The site on this DUF3662 domain-containing protein from Chloroflexota posed a problem of mixed chemistry. Its helices exposed leucines and aromatic rings among glutamates and basic residues, so a binder had to cover greasy surface while accommodating nearby charges.

Target: MNPLNHLENQIERLVESPFKRLFKTRLHPADLAKALAAAMENRQRSDGQGGFIAPGVYQIALSEDDYQFLHQKSDLNEEIAALKRYLDGLLLETGGRTENGLRISIQPRSGLLRGQIEITNDQ

Starting binder, a 94-residue minibinder and the first template: NKIRFRLRLFRMVFYVLLLAKFYLKYAKEIKKNPDKADKEEIKIAIEVIEELIKILKSLKKELKDSDHKKAVKKVEKIIDELEENLEDLKEMLK

The predicted pose of the binder on its target:
């Protein structure tokens, strides 16, 4: 069935829109959400009962510049809470769970380029 | 696989909802301060919002076909807000 492939392509083209280029945003809050969802999907395992188990701890690393930009433009605690609600909603709607609850952190890390998002899990 | 289909579908739904909320906030800021947004920016915002509405309507169909009624209602509400703000932005170009 190809409807999801077509939709995914439409979303990709939308993300490359002139609006994003016009505002010259290096890191959009939705980029963090996209990276988290991908990390969850790529690192999940079946629970054998029609659901899945995903990592509960996500450590987001950003470049110093991107971290300072995000910190100046928003309340990081509110940003983390919004990302948590996003992942909680996704888990609820898809039948997923975590073994140790959901925790998200954002920290700067040297050696990362602008626009890079690195996500690690405690386990 | 039923789990992979559900994950993929809801990943797209929630991601597009985040994008839509961002552009709704942007549209509200333009309406509050119309002198600070040039007409080219308004035209680009209209283009993006129109495409968001198309994508959300397609996602709504997939959610209906999969019997996800709460998600359908959430998507419908955002489509309505986007359509309302789209009309406002188009009026600003006249």
């Amino acid at each position: 069935m190809n409807p999801l492939n077509h939709l995914e392509n439409q979303i990709e083209r939308l993300v490359e829109s002139p609006f994003k280029r016009l505002f010259k945003t290096r890191l959009h809050p939705a980029d963090l959400a996209k990276a988290l969802a991908a990390a969850m999907e790529n690192r999940q395992r079946s629970d054998g009962q029609g659901g899945f188990i995903a990592p509960g701890v996500y450590q987001i690393a950003l470049s110093e510049d991107d971290y300072q930009f995000l910190h100046q433009k928003s309340d990081l605690n509110e940003e983390i809470a919004a990302l948590k609600r996003y992942l909680d909603g996704l888990l609820l709607e898809t039948g997923g769970r975590t073994e140790n609850g959901l925790r998200i952190s954002i920290q700067p890390r040297s050696g990362l380029l602008r626009g890079q998002i690195e996500i690690t899990n405690d386990q | 696989n039923k789990i992979r289909f559900r994950l993929r579908l809801f990943r797209m739904v929630f991601y597009v909802l985040l994008l839509a909320k961002f552009y709704l906030k942007y549209a509200k800021e333009i309406k509050k301060n119309p002198d600070k947004a040039d007409k080219e920016e308004i035209k680009i915002a209209i283009e993006v919002i129109e495409e968001l509405i198309k994508i959300l309507k397609s996602l709504k169909k997939e959610l209906k076909d999969s019997d996800h009624k709460k998600a359908v209602k959430k998507v419908e509400k955002i489509i309505d807000e986007l359509e309302e703000n789209l009309e406002d932005l188009k009026e600003m170009l006249k």

All structures, and all verdicts on whether binding rose, fell or held, came from computation rather than measurement. Each mutant was built on and compared with the template, the best binder so far.

## Mutant 1

Introducing R8I + M12I + Y15L + E62Y sharply lowered predicted affinity. On the binder's first helix, Arg8 had hydrogen-bonded to target Asn5 and paired with Glu8, which isoleucine could not do. Leu15 kept only target Ile11, where tyrosine had also reached Val15, Ala30 and Lys34. These losses probably outweighed the contact Tyr62 added with target Leu4.

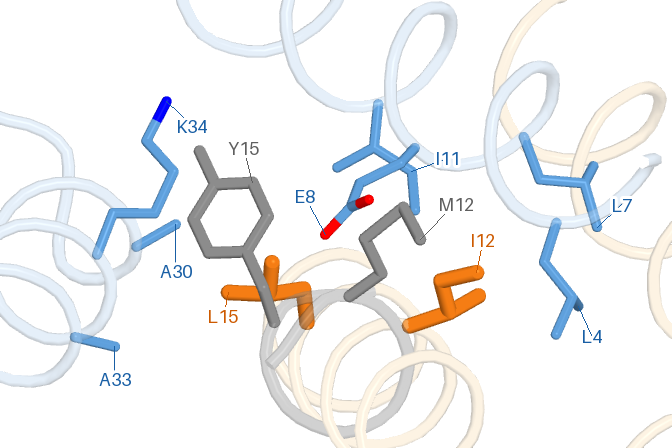
M12I and Y15L near target Leu4, Ile11 and Ala30, with old side chains gray, new ones orange and target residues blue. Only one of the repeated predictions is pictured each time, with dashes for its possible hydrogen bonds; the discussion ignores those that don't recur across predictions.

## Mutant 2

The modelled effect of M12I + V16M + L18I + F22S was neutral. Ile12 lost target Leu7 and Ile11, while Met16 still touched Ile11. Ile18 picked up target Ala30 and Tyr86, and Ser22 replaced ring packing on target His28 with a hydrogen bond. Gains and losses may have cancelled, and the template stayed.

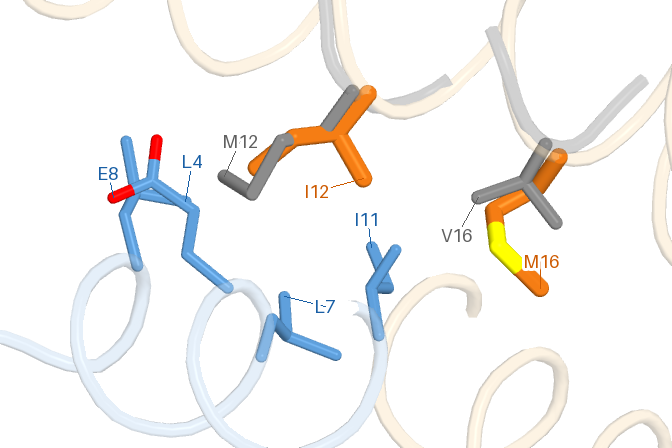
M12I and V16M beside target Leu4, Leu7, Glu8 and Ile11.

## Mutant 3

For Y26F + S58I, the computed call was weaker binding. Without its hydroxyl, the binder's ring at 26 traded target Phe19 for Leu22 and kept Phe23. Ile58, on the second helix, met target Leu7 as serine had. Such small differences did not explain the drop.

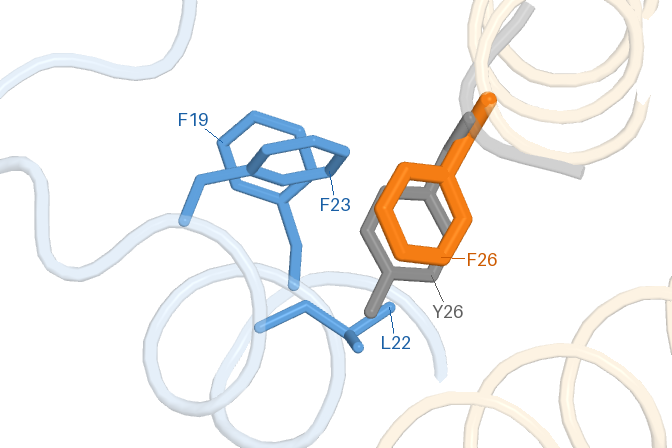
Y26F with target Phe19, Leu22 and Phe23.

## Mutant 4

The prediction placed L7D + L18F + K21R + I30M above the template. Binder Leu18 had only grazed target Ala33, whereas phenylalanine lay against Pro29, Ala33, Ala82, Leu83 and Tyr86. Filling that hydrophobic hollow was the likeliest benefit, though it was not tested alone. Asp7 gave up target Thr94, Arg21 came close to the like charge of target Arg85, and Met30 made no lasting contact. All four were carried forward.

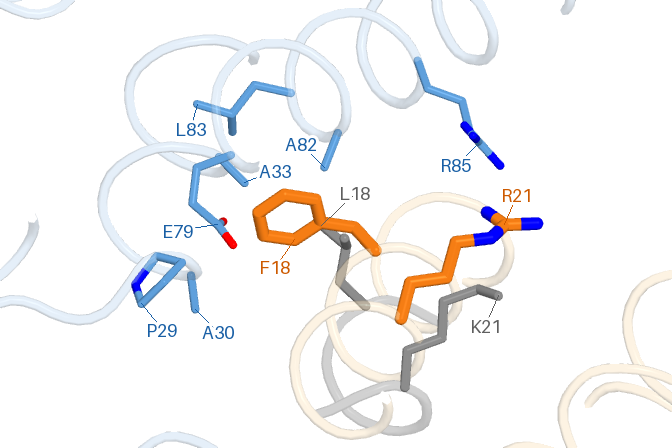
L18F and K21R among target Pro29, Ala33, Ala82, Leu83 and Arg85.

## Mutant 5

For F22Y + Y26K, expected binding was lower. Tyr22 retained target Phe23, His28 and Pro29 but lost Glu79. Binder Tyr26 had rested on target Leu22 and hydrogen-bonded to Lys73, and the lysine replacing it found no stable partner. Either loss could have mattered.

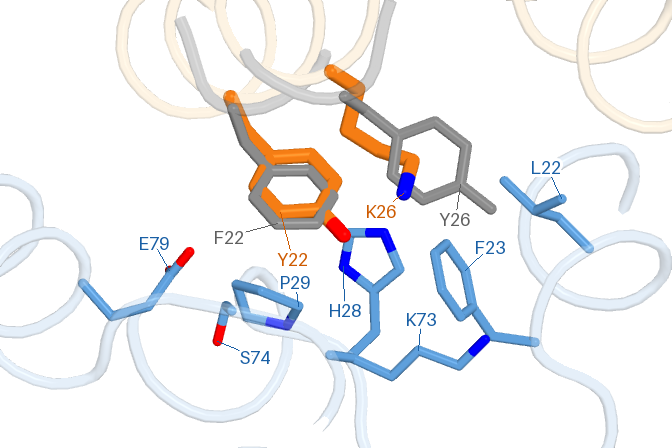
F22Y and Y26K near target Leu22, His28, Lys73 and Glu79.

## Mutant 6

F14I + Y15V + F18Y + E41R gave a much worse predicted binder. Ile14 and Val15 found some new neighbors, but all three mutated positions on the first helix lost target Tyr86. Tyr18 hydrogen-bonded to target Glu79, and Arg41 forfeited a salt bridge to target Lys73. Dismantling the aromatic cluster around Tyr86 was a plausible cause.

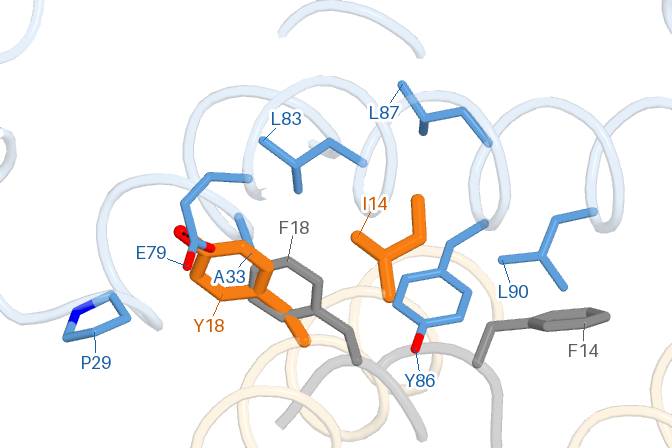
F18Y and F14I with target Ala33, Glu79, Tyr86 and Leu90.

## Mutant 7

Introducing L19K + K25H greatly reduced predicted affinity, and the complex could not be modelled reliably. In the template, Leu19 sat on target Phe19 and Ala30, while Lys25 bridged target Glu78 and Glu79. The pair presumably put a charge on greasy surface while removing one from an acidic patch.

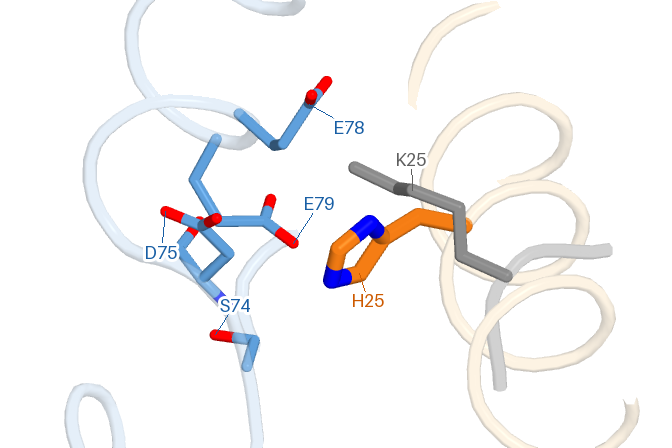
K25H near target Asp75, Glu78 and Glu79.

## Mutant 8

The computed effect of R6L + F18E was severely detrimental, leaving no trustworthy binding geometry. Leucine could not reproduce the salt bridge from Arg6 to target Glu93. Glutamate in place of Phe18 would have brought a carboxylate into the hydrophobic hollow, probably at a steep cost in desolvation.

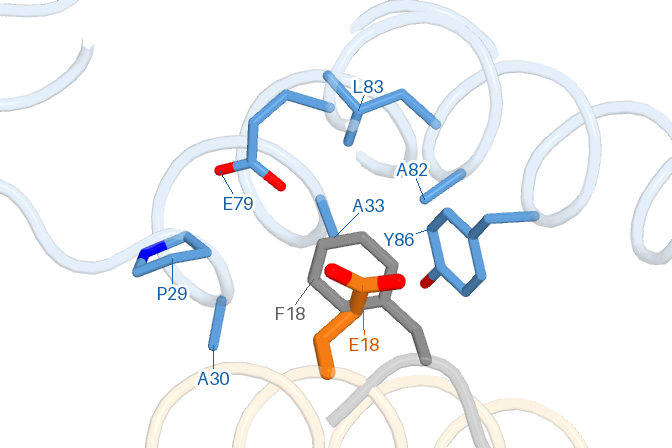
F18E with target Pro29, Ala33, Leu83 and Tyr86.

## Mutant 9

The call for F10Y + M12V was a fall in predicted binding. Tyr10 lay on target Glu93 just as phenylalanine had. Val12 kept target Leu4 and Glu8 but missed Leu7 and Ile11, both within reach of the longer methionine. Isoleucine had lost the same contacts in the neutral mutant 2, so this was at best a partial explanation.

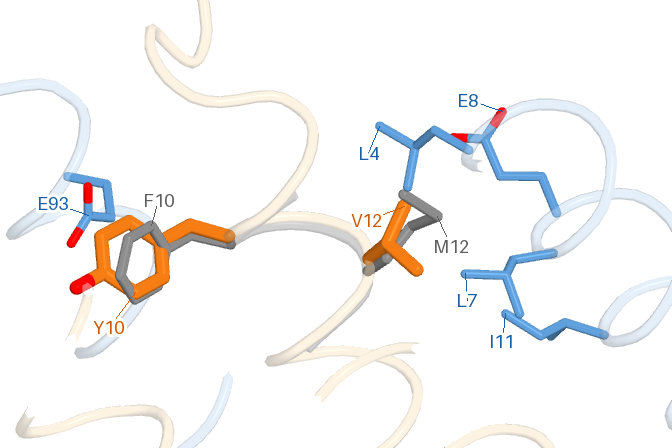
M12V and F10Y near target Leu7, Ile11 and Glu93.

## Mutant 10

F22I + E47Y + S58T + L59W fell far below the template in the prediction, with no dependable placement on the target. The mutations removed a ring from beside target His28 and Pro29, and the acid that paired with target Arg21. Binder positions 58 and 59 both faced target Leu7, where tryptophan may have been too bulky.

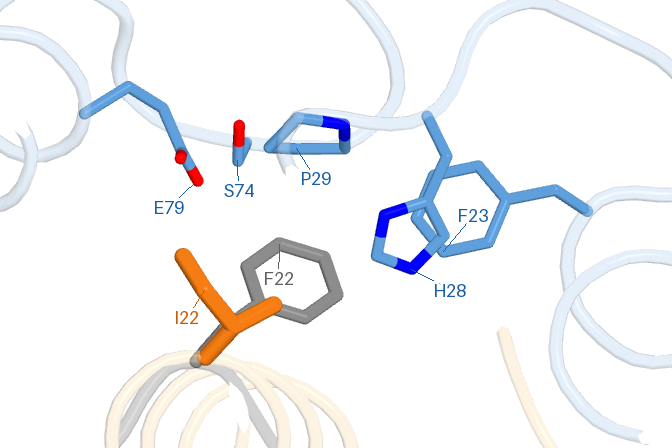
F22I with target Phe23, His28, Pro29 and Glu79.

## Mutant 11

For R4Q + R6G + F14V + E41L, modelled binding was lower. Position 4 had no lasting contact either way, but Gly6 and Leu41 surrendered salt bridges to target Glu93 and Lys73, respectively. Val14 still touched target Tyr86, Gly89 and Leu90 but fell short of Glu93. Loosening two holds on that glutamate may have contributed.

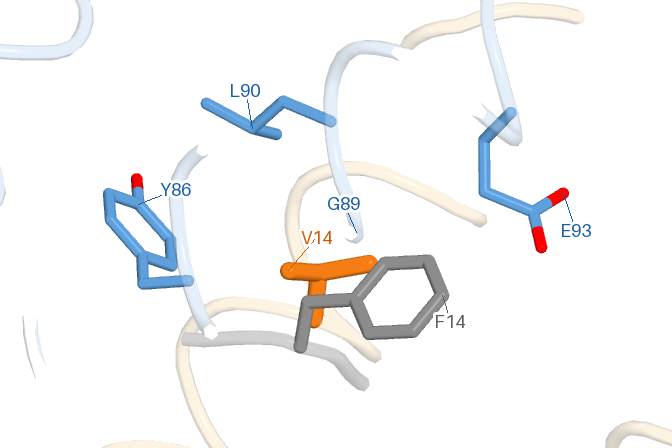
F14V against target Tyr86, Gly89, Leu90 and Glu93.

## Mutant 12

R8I + F10S made a far poorer binder in the model. Ile8 again kept target Leu4 while losing the polar links to Asn5 and Glu8. Ser10 hydrogen-bonded to target Glu93, but binder Arg11 lost its salt bridge to target Glu41. A second large drop involving R8I suggested that the arginine mattered, without isolating it.

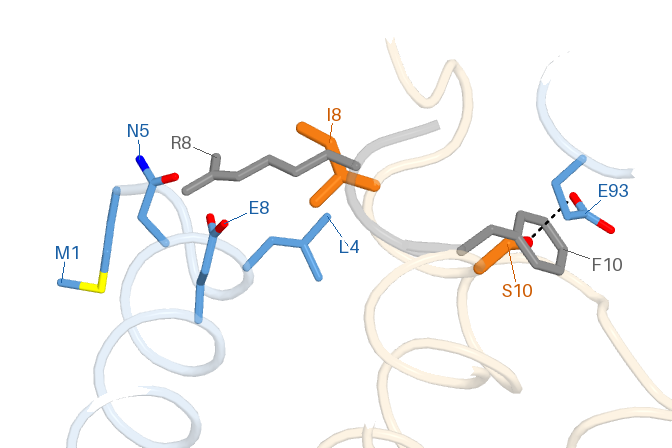
R8I and F10S with target Leu4, Asn5, Glu8 and Glu93.

## Mutant 13

Introducing F5V + V16I left predicted affinity about the same. Val5 let go of target Met1 and Leu4, and Ile16 touched target Ile11 as valine had. The ring near the binder's N-terminus therefore seemed dispensable, although the template was retained.

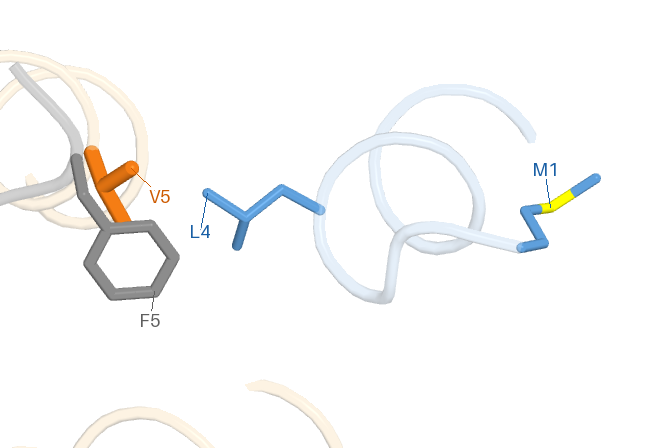
F5V beside target Met1 and Leu4.

## Mutant 14

The expected effect of R8P + K25S + I55F + E62P was unfavorable. Pro8 lacked arginine's polar links, and Ser25 exchanged two salt bridges for hydrogen bonds to target Glu78 and the Asp75 backbone. Phe55 gained target Leu7 but lost Leu14, and Pro62 left target Pro3. Both prolines may also have strained their helices.

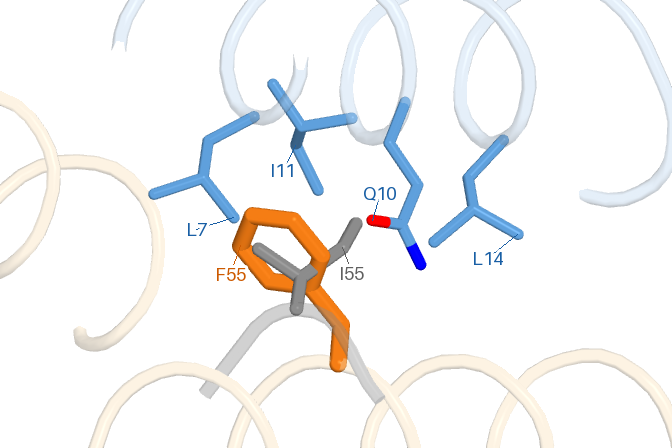
I55F among target Leu7, Gln10, Ile11 and Leu14.

## Mutant 15

For F22E + K54N, the computed call was stronger binding. Glu22 kept target His28, shed Phe23 and Pro29, and sat near the like charge of Glu79, while position 54 stayed out of contact. None of that explained a gain. The benefit may have been indirect, since binder Tyr15 and Phe18 both picked up target Ala30, and Tyr15 regained target Val15. This became the template.

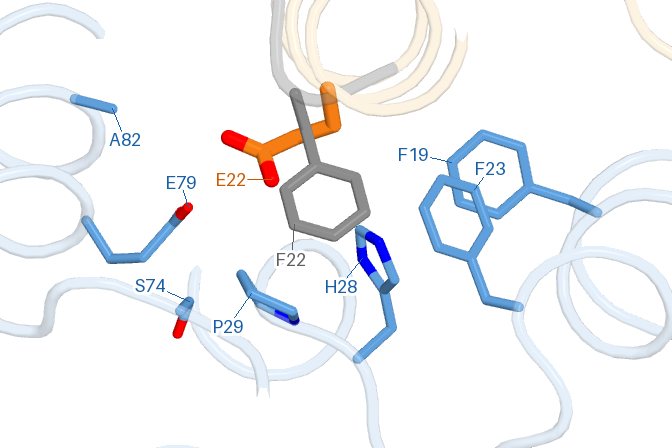
F22E near target Phe23, His28, Pro29 and Glu79.

## Mutant 16

The model put K2D + F10Y + E41M + L59F well below the template. Asp2 had no partner, Tyr10 added a hydrogen bond to target Glu93, Met41 settled on target Leu22, and Phe59 reached target Leu7 and Ile11. Despite these gains, binder Glu22, Ala45 and Glu47 lost target His28, Leu22 and Pro18, respectively, hinting that the larger side chains disturbed the fit.

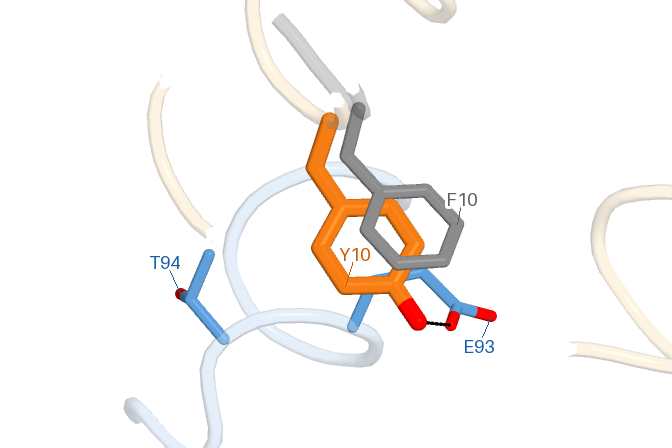
F10Y beside target Glu93 and Thr94.

## Mutant 17

For D7N + Y26K, predicted binding was higher, and both mutations were kept. Asn7 rested on target Thr94, which aspartate had only brushed, and binder Arg6 gained a salt bridge and a backbone hydrogen bond to target Glu93. Removing a negative charge near that glutamate plausibly helped. Lys26 preserved tyrosine's packing on target Leu22 and Phe23, unlike in mutant 5, so its fit apparently depended on context.

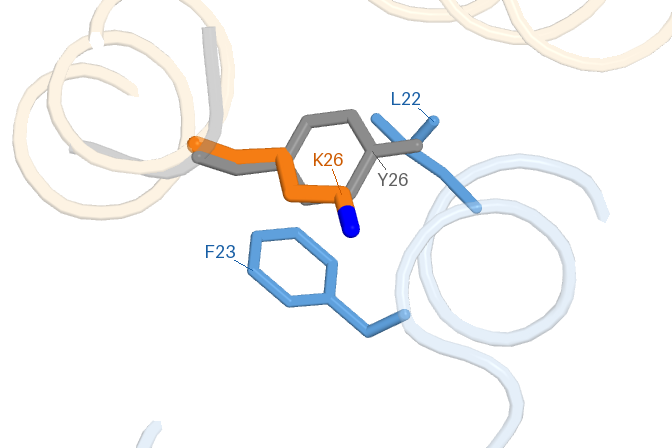
Y26K against target Leu22 and Phe23.

## What this target wants

Mutant 17 was the best design, with a confidently modelled interface and predicted binding far above the starting binder's. It carried L7N + L18F + K21R + F22E + Y26K + I30M + K54N.

Final binder: NKIRFRNRLFRMVFYVLFLAREYLKKAKEMKKNPDKADKEEIKIAIEVIEELINILKSLKKELKDSDHKKAVKKVEKIIDELEENLEDLKEMLK

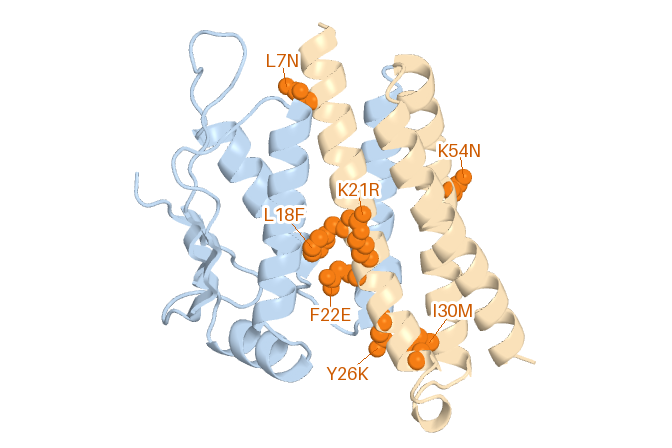
The final complex, with the target pale blue, the binder pale orange and side chains that differ from the start as orange spheres.

Although no mutation was tested alone, the predictions favored an aromatic core on the binder's first helix: Phe14, Tyr15 and Phe18 around target Tyr86, with Phe18 filling the hollow by Pro29 and Leu83. Binder Met12 and Leu19 extended this hydrophobic face, and Val48, Leu52, Ile55 and Leu59 on the second helix covered the target's stripe from Leu7 to Leu22.

Around that core, they favored basic residues facing the target's acids: Arg6 to Glu93, Arg8 to Glu8, Arg11 to Glu41, and Lys25 to Glu78 and Glu79. Binder positions 7, 22 and 26 accepted polar side chains in the right context, and position 5 tolerated a smaller one. The changes to avoid, by these predictions, were charges at 18 or 19, smaller residues at 14 or 15, extra bulk at 59, and loss of the salt bridges from 6, 8 and 25.